# Sequence variants of a three-helix minibinder against a DUF3515 domain-containing protein

The target was a DUF3515 domain-containing protein from *Nocardioides*.

Target sequence: MGPALVGCGGGDGGDGGGPVEVEAPDLAGADAAACASLLDDLPATLAGQEAREVSPGSAPAAAWGDPALVLTCGVAEPAGLDEFASCQVVDGVDWFVPPEQLDDPGGDVLMTTIGTRPRVSLLVPADLRGPTSSTALVELADPVKDDLEKVDRCG

Starting design, an 87-residue minibinder: SLEEEFEKDMKKLIELVENDKLTADLIEEIREVFQKRYGMDDDFFERMLFFVFNAKQKNMSTEETIAKAKKLYEEAKKEKEEKEKKQ

This is the structural model for those sequences.
Amino acid sequence: MGPALVGCGGGDGGDGGGPVEVEAPDLAGADAAACASLLDDLPATLAGQEAREVSPGSAPAAAWGDPALVLTCGVAEPAGLDEFASCQVVDGVDWFVPPEQLDDPGGDVLMTTIGTRPRVSLLVPADLRGPTSSTALVELADPVKDDLEKVDRCG
Amino acid sequence: SLEEEFEKDMKKLIELVENDKLTADLIEEIREVFQKRYGMDDDFFERMLFFVFNAKQKNMSTEETIAKAKKLYEEAKKEKEEKEKKQ
Repeated sequence: MGPALVGCGGGDGGDGGGPVEVEAPDLAGADAAACASLLDDLPATLAGQEAREVSPGSAPAAAWGDPALVLTCGVAEPAGLDEFASCQVVDGVDWFVPPEQLDDPGGDVLMTTIGTRPRVSLLVPADLRGPTSSTALVELADPVKDDLEKVDRCG
Repeated sequence: SLEEEFEKDMKKLIELVENDKLTADLIEEIREVFQKRYGMDDDFFERMLFFVFNAKQKNMSTEETIAKAKKLYEEAKKEKEEKEKKQ
């Protein structure tokens, strides 16, 4: 697998036609059940973007739009989370939003819940930056509160 | 005055966030008001919303939140005017 070319990347439909490729976190037991419950409750549209398939189909993830908003359930604690200045409270859900990403309108922003079990992230692609970021968090608040356990608060 | 209207609009936004009553429809309505009245583009509106979400986490007073929002808005307006002069 190292430097040898496998050719598995060839022929991809990189112009948004195929499923969104995601990395699947290792999940088991109650965490897997909670993520499944969350995924069943996610909206058909998020911030005006239509749902898309993800690959692998077993991943605890959902996607909307092209380029895609990507929610992943069961993610690790984000790097740099020790800063209270980076915590955003949206309708009772605490999110870590990296300040360098937020302050760069030309880049993606990866927002991650604080104090939920399992932890959820939302990737907002650069092309969808703007009010979409806030609208998505507002629309996700009820599913997150309904399906995930709140185990801590930011701050 | 325009400053008084900004304070009033910010107070409404802050209250919605504090009471967990901000919705997707309200975000769009407020975005249109801020764009039309203050010339606030989508990038700056994003930053303003996240500033208010952060202010809620810090239990910042409404008065302090408005004062800082005015400062951010005036800095953005000055930067835009400087870019236009260089064209």

All structures were modelled, and whether a change strengthened or weakened binding was likewise a computed prediction that no measurement has confirmed.

1. The first variant carried K56H in helix 3 of the binder. In the baseline, here the starting design, Lys56 packed against target Val89, a strand residue. The variant ranked far lower, and the baseline was unchanged. His56 kept no lasting contact with the target, and binder Glu46 also lost its packing on target Ser133. The shorter imidazole probably could not replace the long lysine chain over Val89.

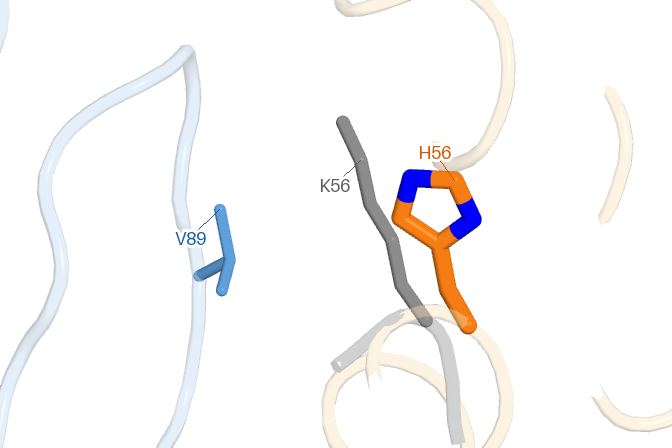
Close-up of K56H with target Val89; the old side chain is gray, the new one orange and the target residue blue. The close-ups each come from a single predicted structure, whose polar contacts are dashed; the text follows the consensus of the predictions, so the two can differ.

2. The next substitution was E46W, also in helix 3. Glu46 formed a salt bridge with target Arg129, hydrogen-bonded to the backbone of Gly130 and to Ser133, and packed on Leu102, Arg129, Gly130 and Ser133. Predicted affinity fell sharply, so Glu46 was retained. The model could not place Trp46 reliably, leaving its contacts unknown. A likely reason is that tryptophan has no negative charge to pair with Arg129.

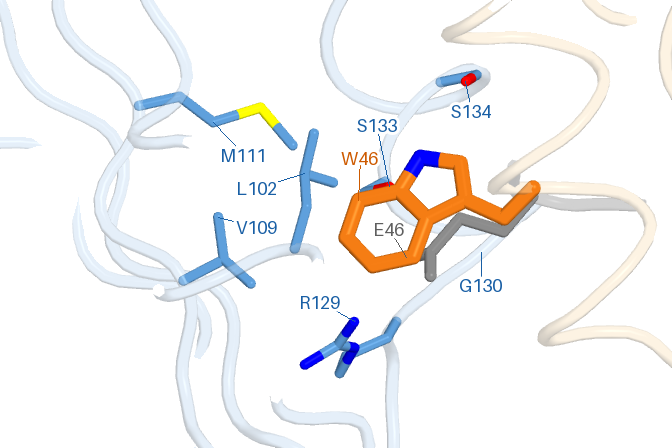
Close-up of E46W with target residues Leu102, Val109, Met111, Arg129, Gly130, Ser133 and Ser134.

3. A24K/I27L altered two positions in helix 2. Ala24 packed on target Glu139, and Ile27 packed on Ser134 and Thr135. The double variant ranked far below the baseline, which stood. Neither new side chain was positioned with confidence. Lys24 could in principle have paired with the acidic Glu139, but no such contact could be read from the model, and the contacts do not show which substitution did the harm.

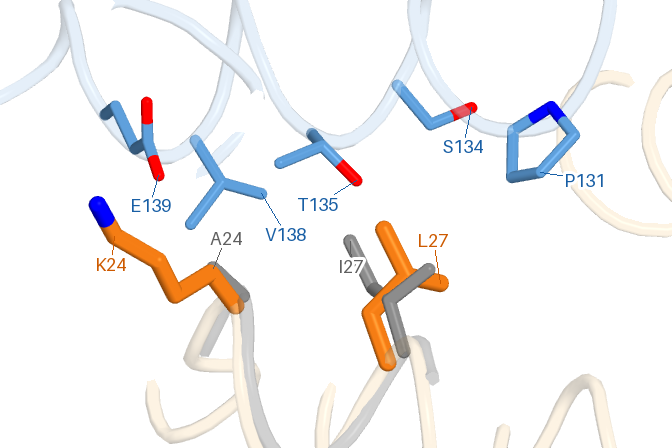
Close-up of A24K and I27L, laid onto the earlier design's pose, with target residues Pro131, Ser134, Thr135, Val138 and Glu139.

4. R47K exchanged one basic residue for another in helix 3. Arg47 lay at the margin of the interface, with only a glancing contact to target Asp103. Despite the conserved charge, the variant ranked far lower and was not carried forward. The pose of Lys47 was too uncertain to interpret, and the slight contact lost does not explain so large a fall.

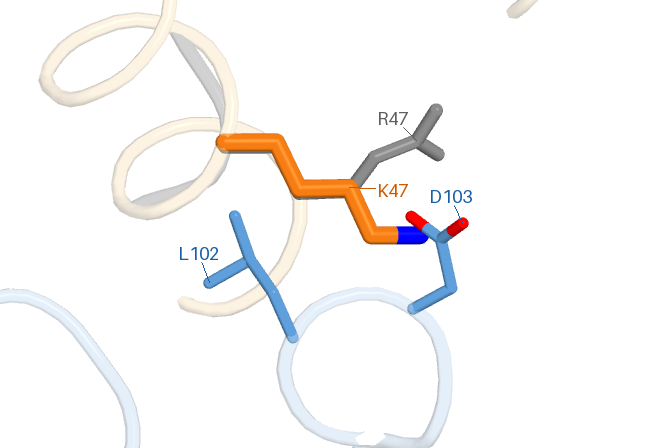
Close-up of R47K with target residues Leu102 and Asp103.

5. A24Q/E46Y combined a helix 2 position with a helix 3 position. Ala24 touched target Glu139, while Glu46 held the salt bridge to Arg129 and the hydrogen bonds to Ser133 and the Gly130 backbone. Predicted affinity dropped by a large margin, and both original residues stayed. No dependable placement emerged for Gln24 or Tyr46. Loss of the negative charge facing Arg129 may have contributed, though the larger residue at 24 could not be ruled out.

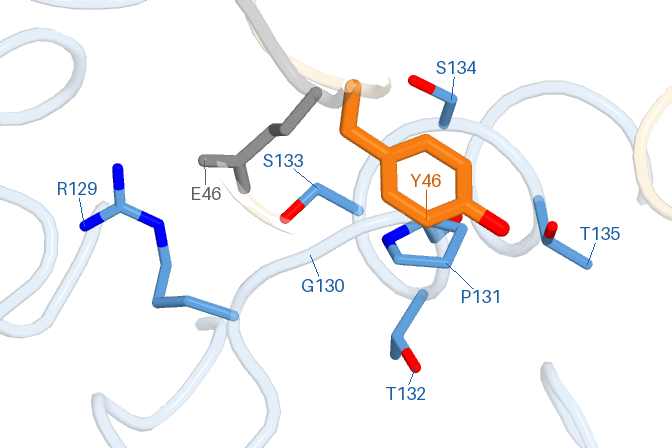
Close-up of E46Y, laid onto the earlier design's pose, with target residues Arg129, Gly130, Pro131, Thr132, Ser133, Ser134 and Thr135.

6. D20L replaced an acidic loop residue with a hydrophobic one. Asp20 packed on target Asp91, placing two negative charges near each other. The variant nevertheless ranked far lower, and Asp20 remained in the baseline. Leu20 had no trustworthy pose. Removing a like charge might have been expected to help, so the listed contacts do not account for the result.

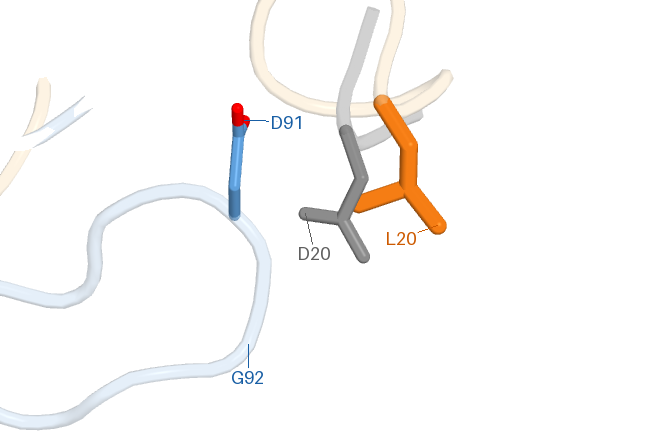
Close-up of D20L, laid onto the earlier design's pose, with target residues Asp91 and Gly92.

7. A24P/E46D placed a proline in helix 2 and shortened the acid in helix 3. The residues replaced were Ala24, packed on target Glu139, and Glu46, bound to Arg129, Gly130 and Ser133. The pair ranked far below the baseline and was dropped. Neither new residue could be located confidently. Asp46 kept the charge but had a shorter reach, and proline tends to disrupt helices; either could have been responsible.

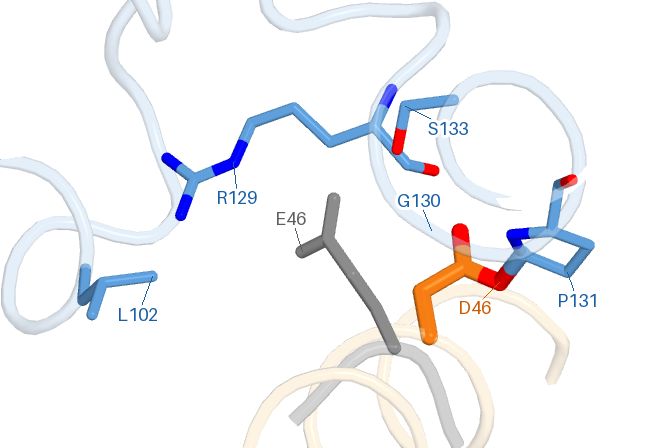
Close-up of E46D with target residues Leu102, Arg129, Gly130, Pro131 and Ser133.

8. I27R/N54F changed one residue in helix 2 and one in helix 3. Ile27 packed on target Ser134 and Thr135, and the Asn54 side chain hydrogen-bonded to the backbone of Ala85 and Cys87. Predicted affinity fell heavily, leaving the baseline as it was. The model settled on no clear position for Arg27 or Phe54. Phenylalanine cannot make the side-chain hydrogen bonds of asparagine, but the effect of that loss was not separated from the added charge at 27.

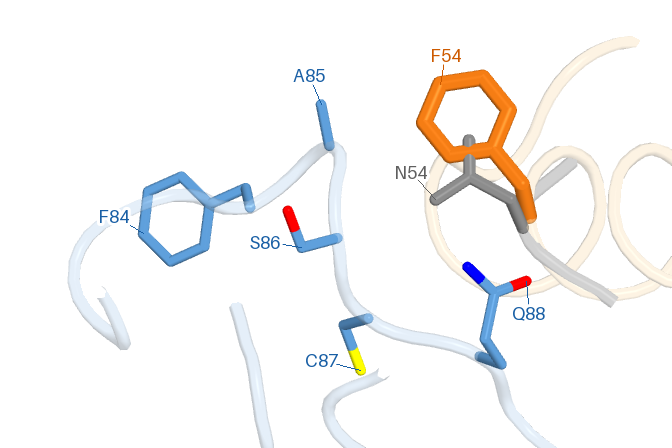
Close-up of N54F, laid onto the earlier design's pose, with target residues Phe84, Ala85, Ser86, Cys87 and Gln88.

9. D43Y/Q57K altered two helix 3 positions. Asp43 packed on target Pro105, and Gln57 packed on Cys87, Val89 and Cys154. The variant ranked level with the baseline, and neither substitution was kept. Tyr43 gained a hydrogen bond to the backbone of Asp103 and packed on Asp103 and Pro105. Lys57 retained the glutamine contacts and added a salt bridge with Asp94, while binder Ala24 lost its packing on Glu139. The new contacts brought no predicted net gain.

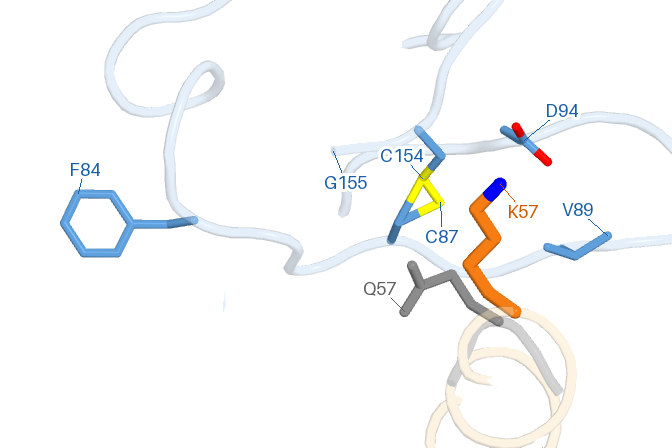
Close-up of Q57K with target residues Phe84, Cys87, Val89, Asp94, Cys154 and Gly155.

10. Q57G removed the side chain at position 57. In the baseline, Gln57 packed on target Cys87, Val89 and Cys154. This variant ranked far higher and became the new baseline, so Gly57 was carried forward. Gly57 only grazed Cys87 and Val89. Elsewhere, binder Leu22 gained packing on Val138, Phe45 lost packing on Pro131, and Glu46 lost packing on Leu102 and Ser133. With more contacts lost than gained, the interface does not explain the size of the improvement.

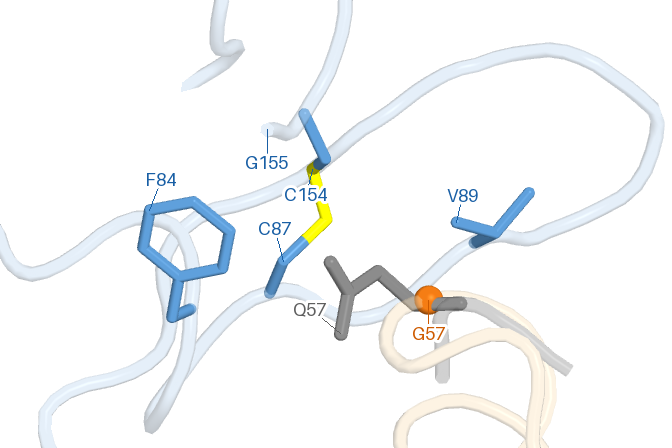
Close-up of Q57G with target residues Phe84, Cys87, Val89, Cys154 and Gly155.

11. N54S was built on the Gly57 baseline. The Asn54 side chain hydrogen-bonded to the backbone of target Ala85 and Cys87, and its own backbone hydrogen-bonded to Gln88. Predicted affinity was essentially unchanged, and Asn54 was kept. Ser54 retained only the backbone hydrogen bond to Gln88. The side-chain hydrogen bonds therefore seemed to add little to the prediction, perhaps because the small, polar serine was easily accommodated.

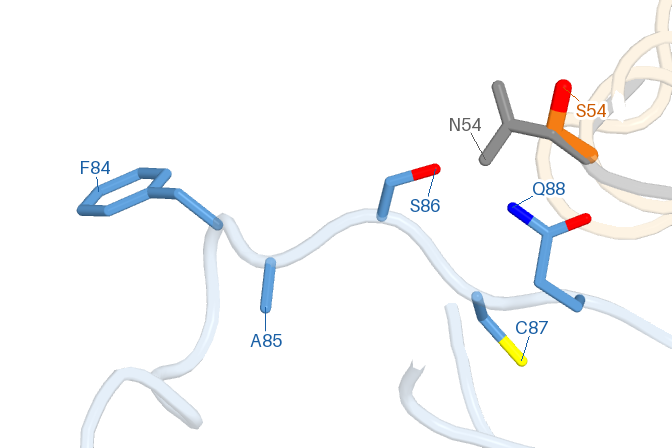
Close-up of N54S with target residues Phe84, Ala85, Ser86, Cys87 and Gln88.

12. E46K reversed the charge at position 46. Glu46 still formed its salt bridge with target Arg129, packed on Arg129 and Gly130, and hydrogen-bonded to Ser133 and the Gly130 backbone. The variant ranked far lower, and the baseline kept Glu46. The placement of Lys46 was not reliable enough to describe. Repulsion between lysine and Arg129, both positively charged, is a probable cause.

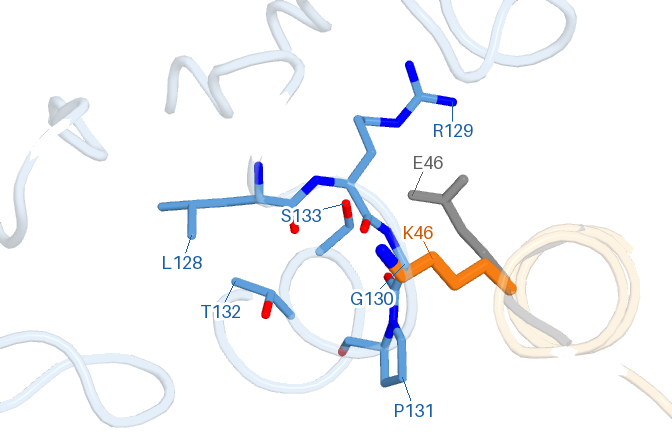
Close-up of E46K, laid onto the earlier design's pose, with target residues Leu128, Arg129, Gly130, Pro131, Thr132 and Ser133.

13. D43R also reversed a charge in helix 3, at a position where Asp43 packed on target Pro105. No meaningful shift in rank followed, and Asp43 stayed. Arg43 hydrogen-bonded to the backbone of Pro105, Ala126 and Arg129 and packed on Pro105 and Arg129. Binder Glu46 regained packing on Ser133, but Leu22 lost its contact with Val138. The longer side chain reached more of the target, yet this produced no predicted advantage.

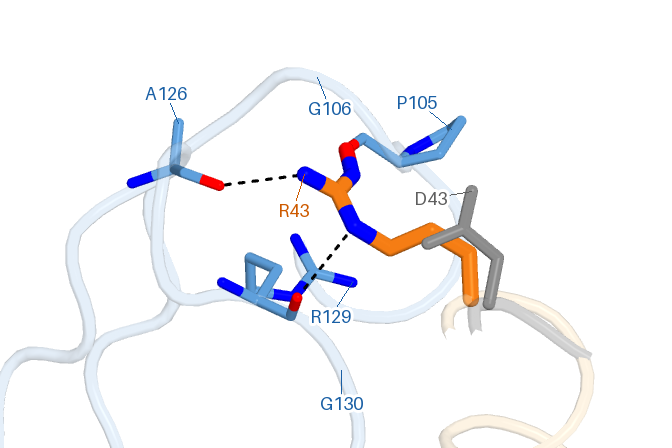
Close-up of D43R with target residues Pro105, Gly106, Ala126, Arg129 and Gly130.

14. F45L/R47K changed two peripheral residues of helix 3. Phe45 made only a marginal contact with target Pro131, and Arg47 had no stable contact in this baseline. The variant ranked higher, and both substitutions joined Gly57 in the new baseline. Leu45 touched Pro131 as lightly as Phe45 had, and Lys47 remained free of the target. The contacts give no reason for the gain, and it cannot be assigned to either substitution.

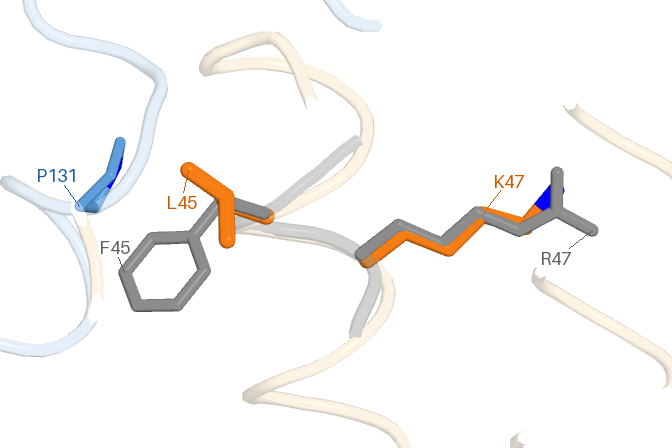
Close-up of F45L and R47K with target residue Pro131.

15. K85A lay near the end of helix 4, where Lys85 had no lasting contact with the target. The variant and the baseline ranked about equally, and Lys85 was retained. Ala85 was also clear of the target. The result was consistent with a position outside the interface.

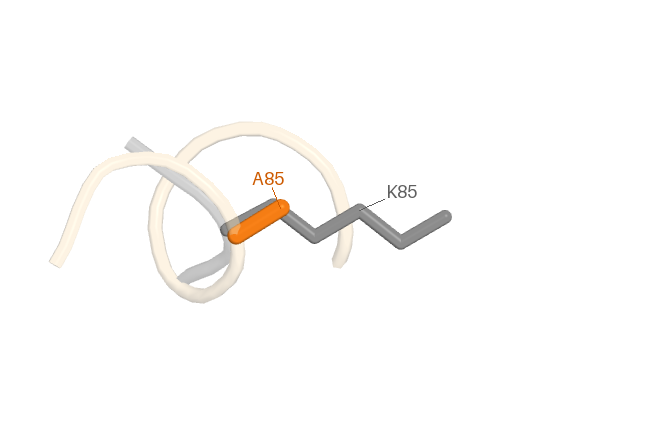
Close-up of K85A, with no target residue close enough to be drawn.

16. L22Y introduced an aromatic residue into the loop before helix 2. Leu22 packed on target Val138, and its backbone hydrogen-bonded to Asp91. Predicted affinity fell far below that of the baseline, which remained in place. Tyr22 still packed on Val138 and gained a hydrogen bond to Ser134, but the backbone bond to Asp91 was gone, as was the hydrogen bond from Asp20 to the Gly92 backbone. Glu46 and Lys58 gained packing on Leu102 and Ala85, respectively. The bulkier tyrosine may have disturbed the loop's contacts.

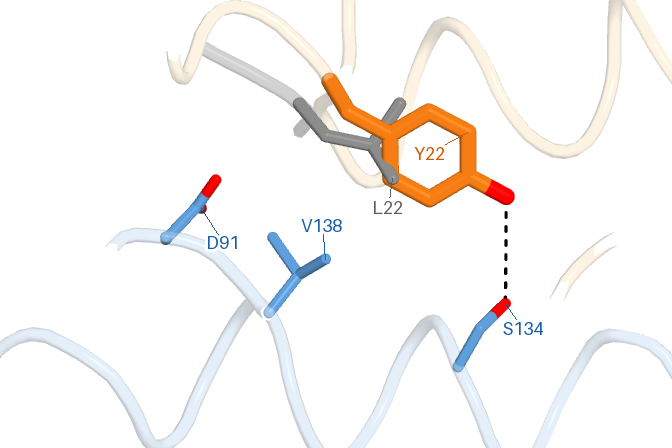
Close-up of L22Y with target residues Asp91, Ser134 and Val138.

17. K56H/A76G returned to position 56 and added a change in helix 4. Lys56 packed on target Val89, whereas Ala76 had no steady contact. The variant ranked about the same as the baseline, and neither substitution was adopted. His56 packed on Val89 this time, and Gly76 stayed away from the target. Retention of the Val89 contact may explain why histidine was tolerated here.

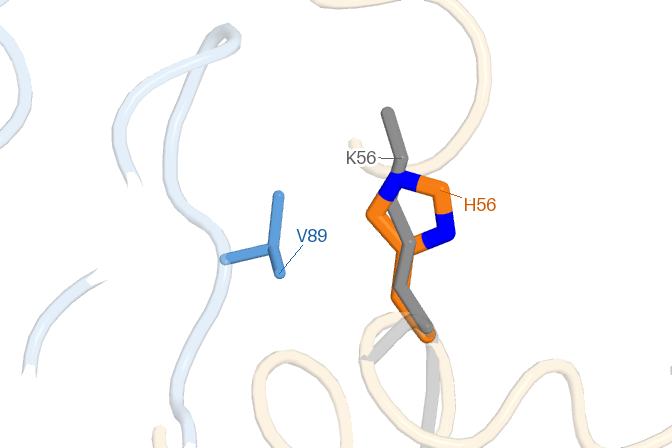
Close-up of K56H with target Val89.

The best-ranked design was therefore the variant carrying Q57G/F45L/R47K, which ranked far above the starting design.

Final design: SLEEEFEKDMKKLIELVENDKLTADLIEEIREVFQKRYGMDDDFLEKMLFFVFNAKGKNMSTEETIAKAKKLYEEAKKEKEEKEKKQ

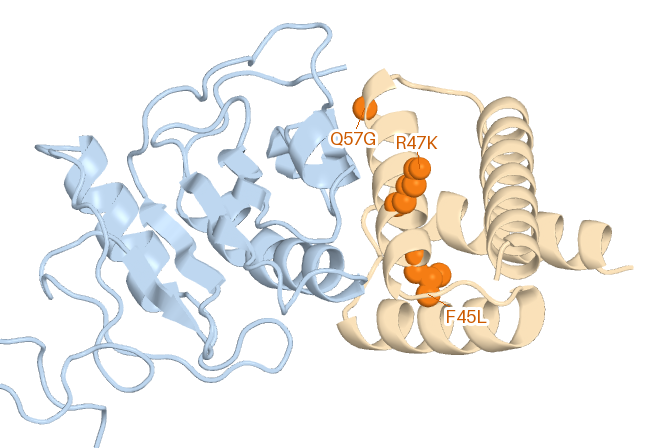
The whole final complex, with the target pale blue, the binder pale orange and the side chains that differ from the start shown as orange spheres.

**What this target wants from a binder**

The predictions favored a glutamate at position 46, facing target Arg129, Gly130 and Ser133. Tryptophan and lysine each ranked far lower there on their own; tyrosine and aspartate did so only alongside changes at Ala24.

In the loop, the predictions favored Asp20 beside Asp91 and Gly92, and a compact hydrophobic Leu22 against Val138. Leucine at 20 and tyrosine at 22 were both best avoided.

The hydrophobic center consisted of Phe50, among Gln88, Val97, Leu102, Met111, Ser133 and Leu137, and Phe53, on Gln88, Val90 and Ser134. Neither was varied, so keeping them aromatic is a cautious inference from the contacts. Small Ala24 and hydrophobic Ile27 were also sensible to keep, although they were changed only in losing pairs.

Position 57 favored glycine, for reasons the contacts did not reveal. Position 54 accepted serine, while phenylalanine failed only in combination. Position 43 tolerated arginine, and also tyrosine in a pair, without benefit. At position 56, contact with Val89 appeared to matter more than lysine itself. Leu45 and Lys47 were favored together in the Gly57 background, but R47K alone had ranked far lower in the starting design, so that advice depends on context.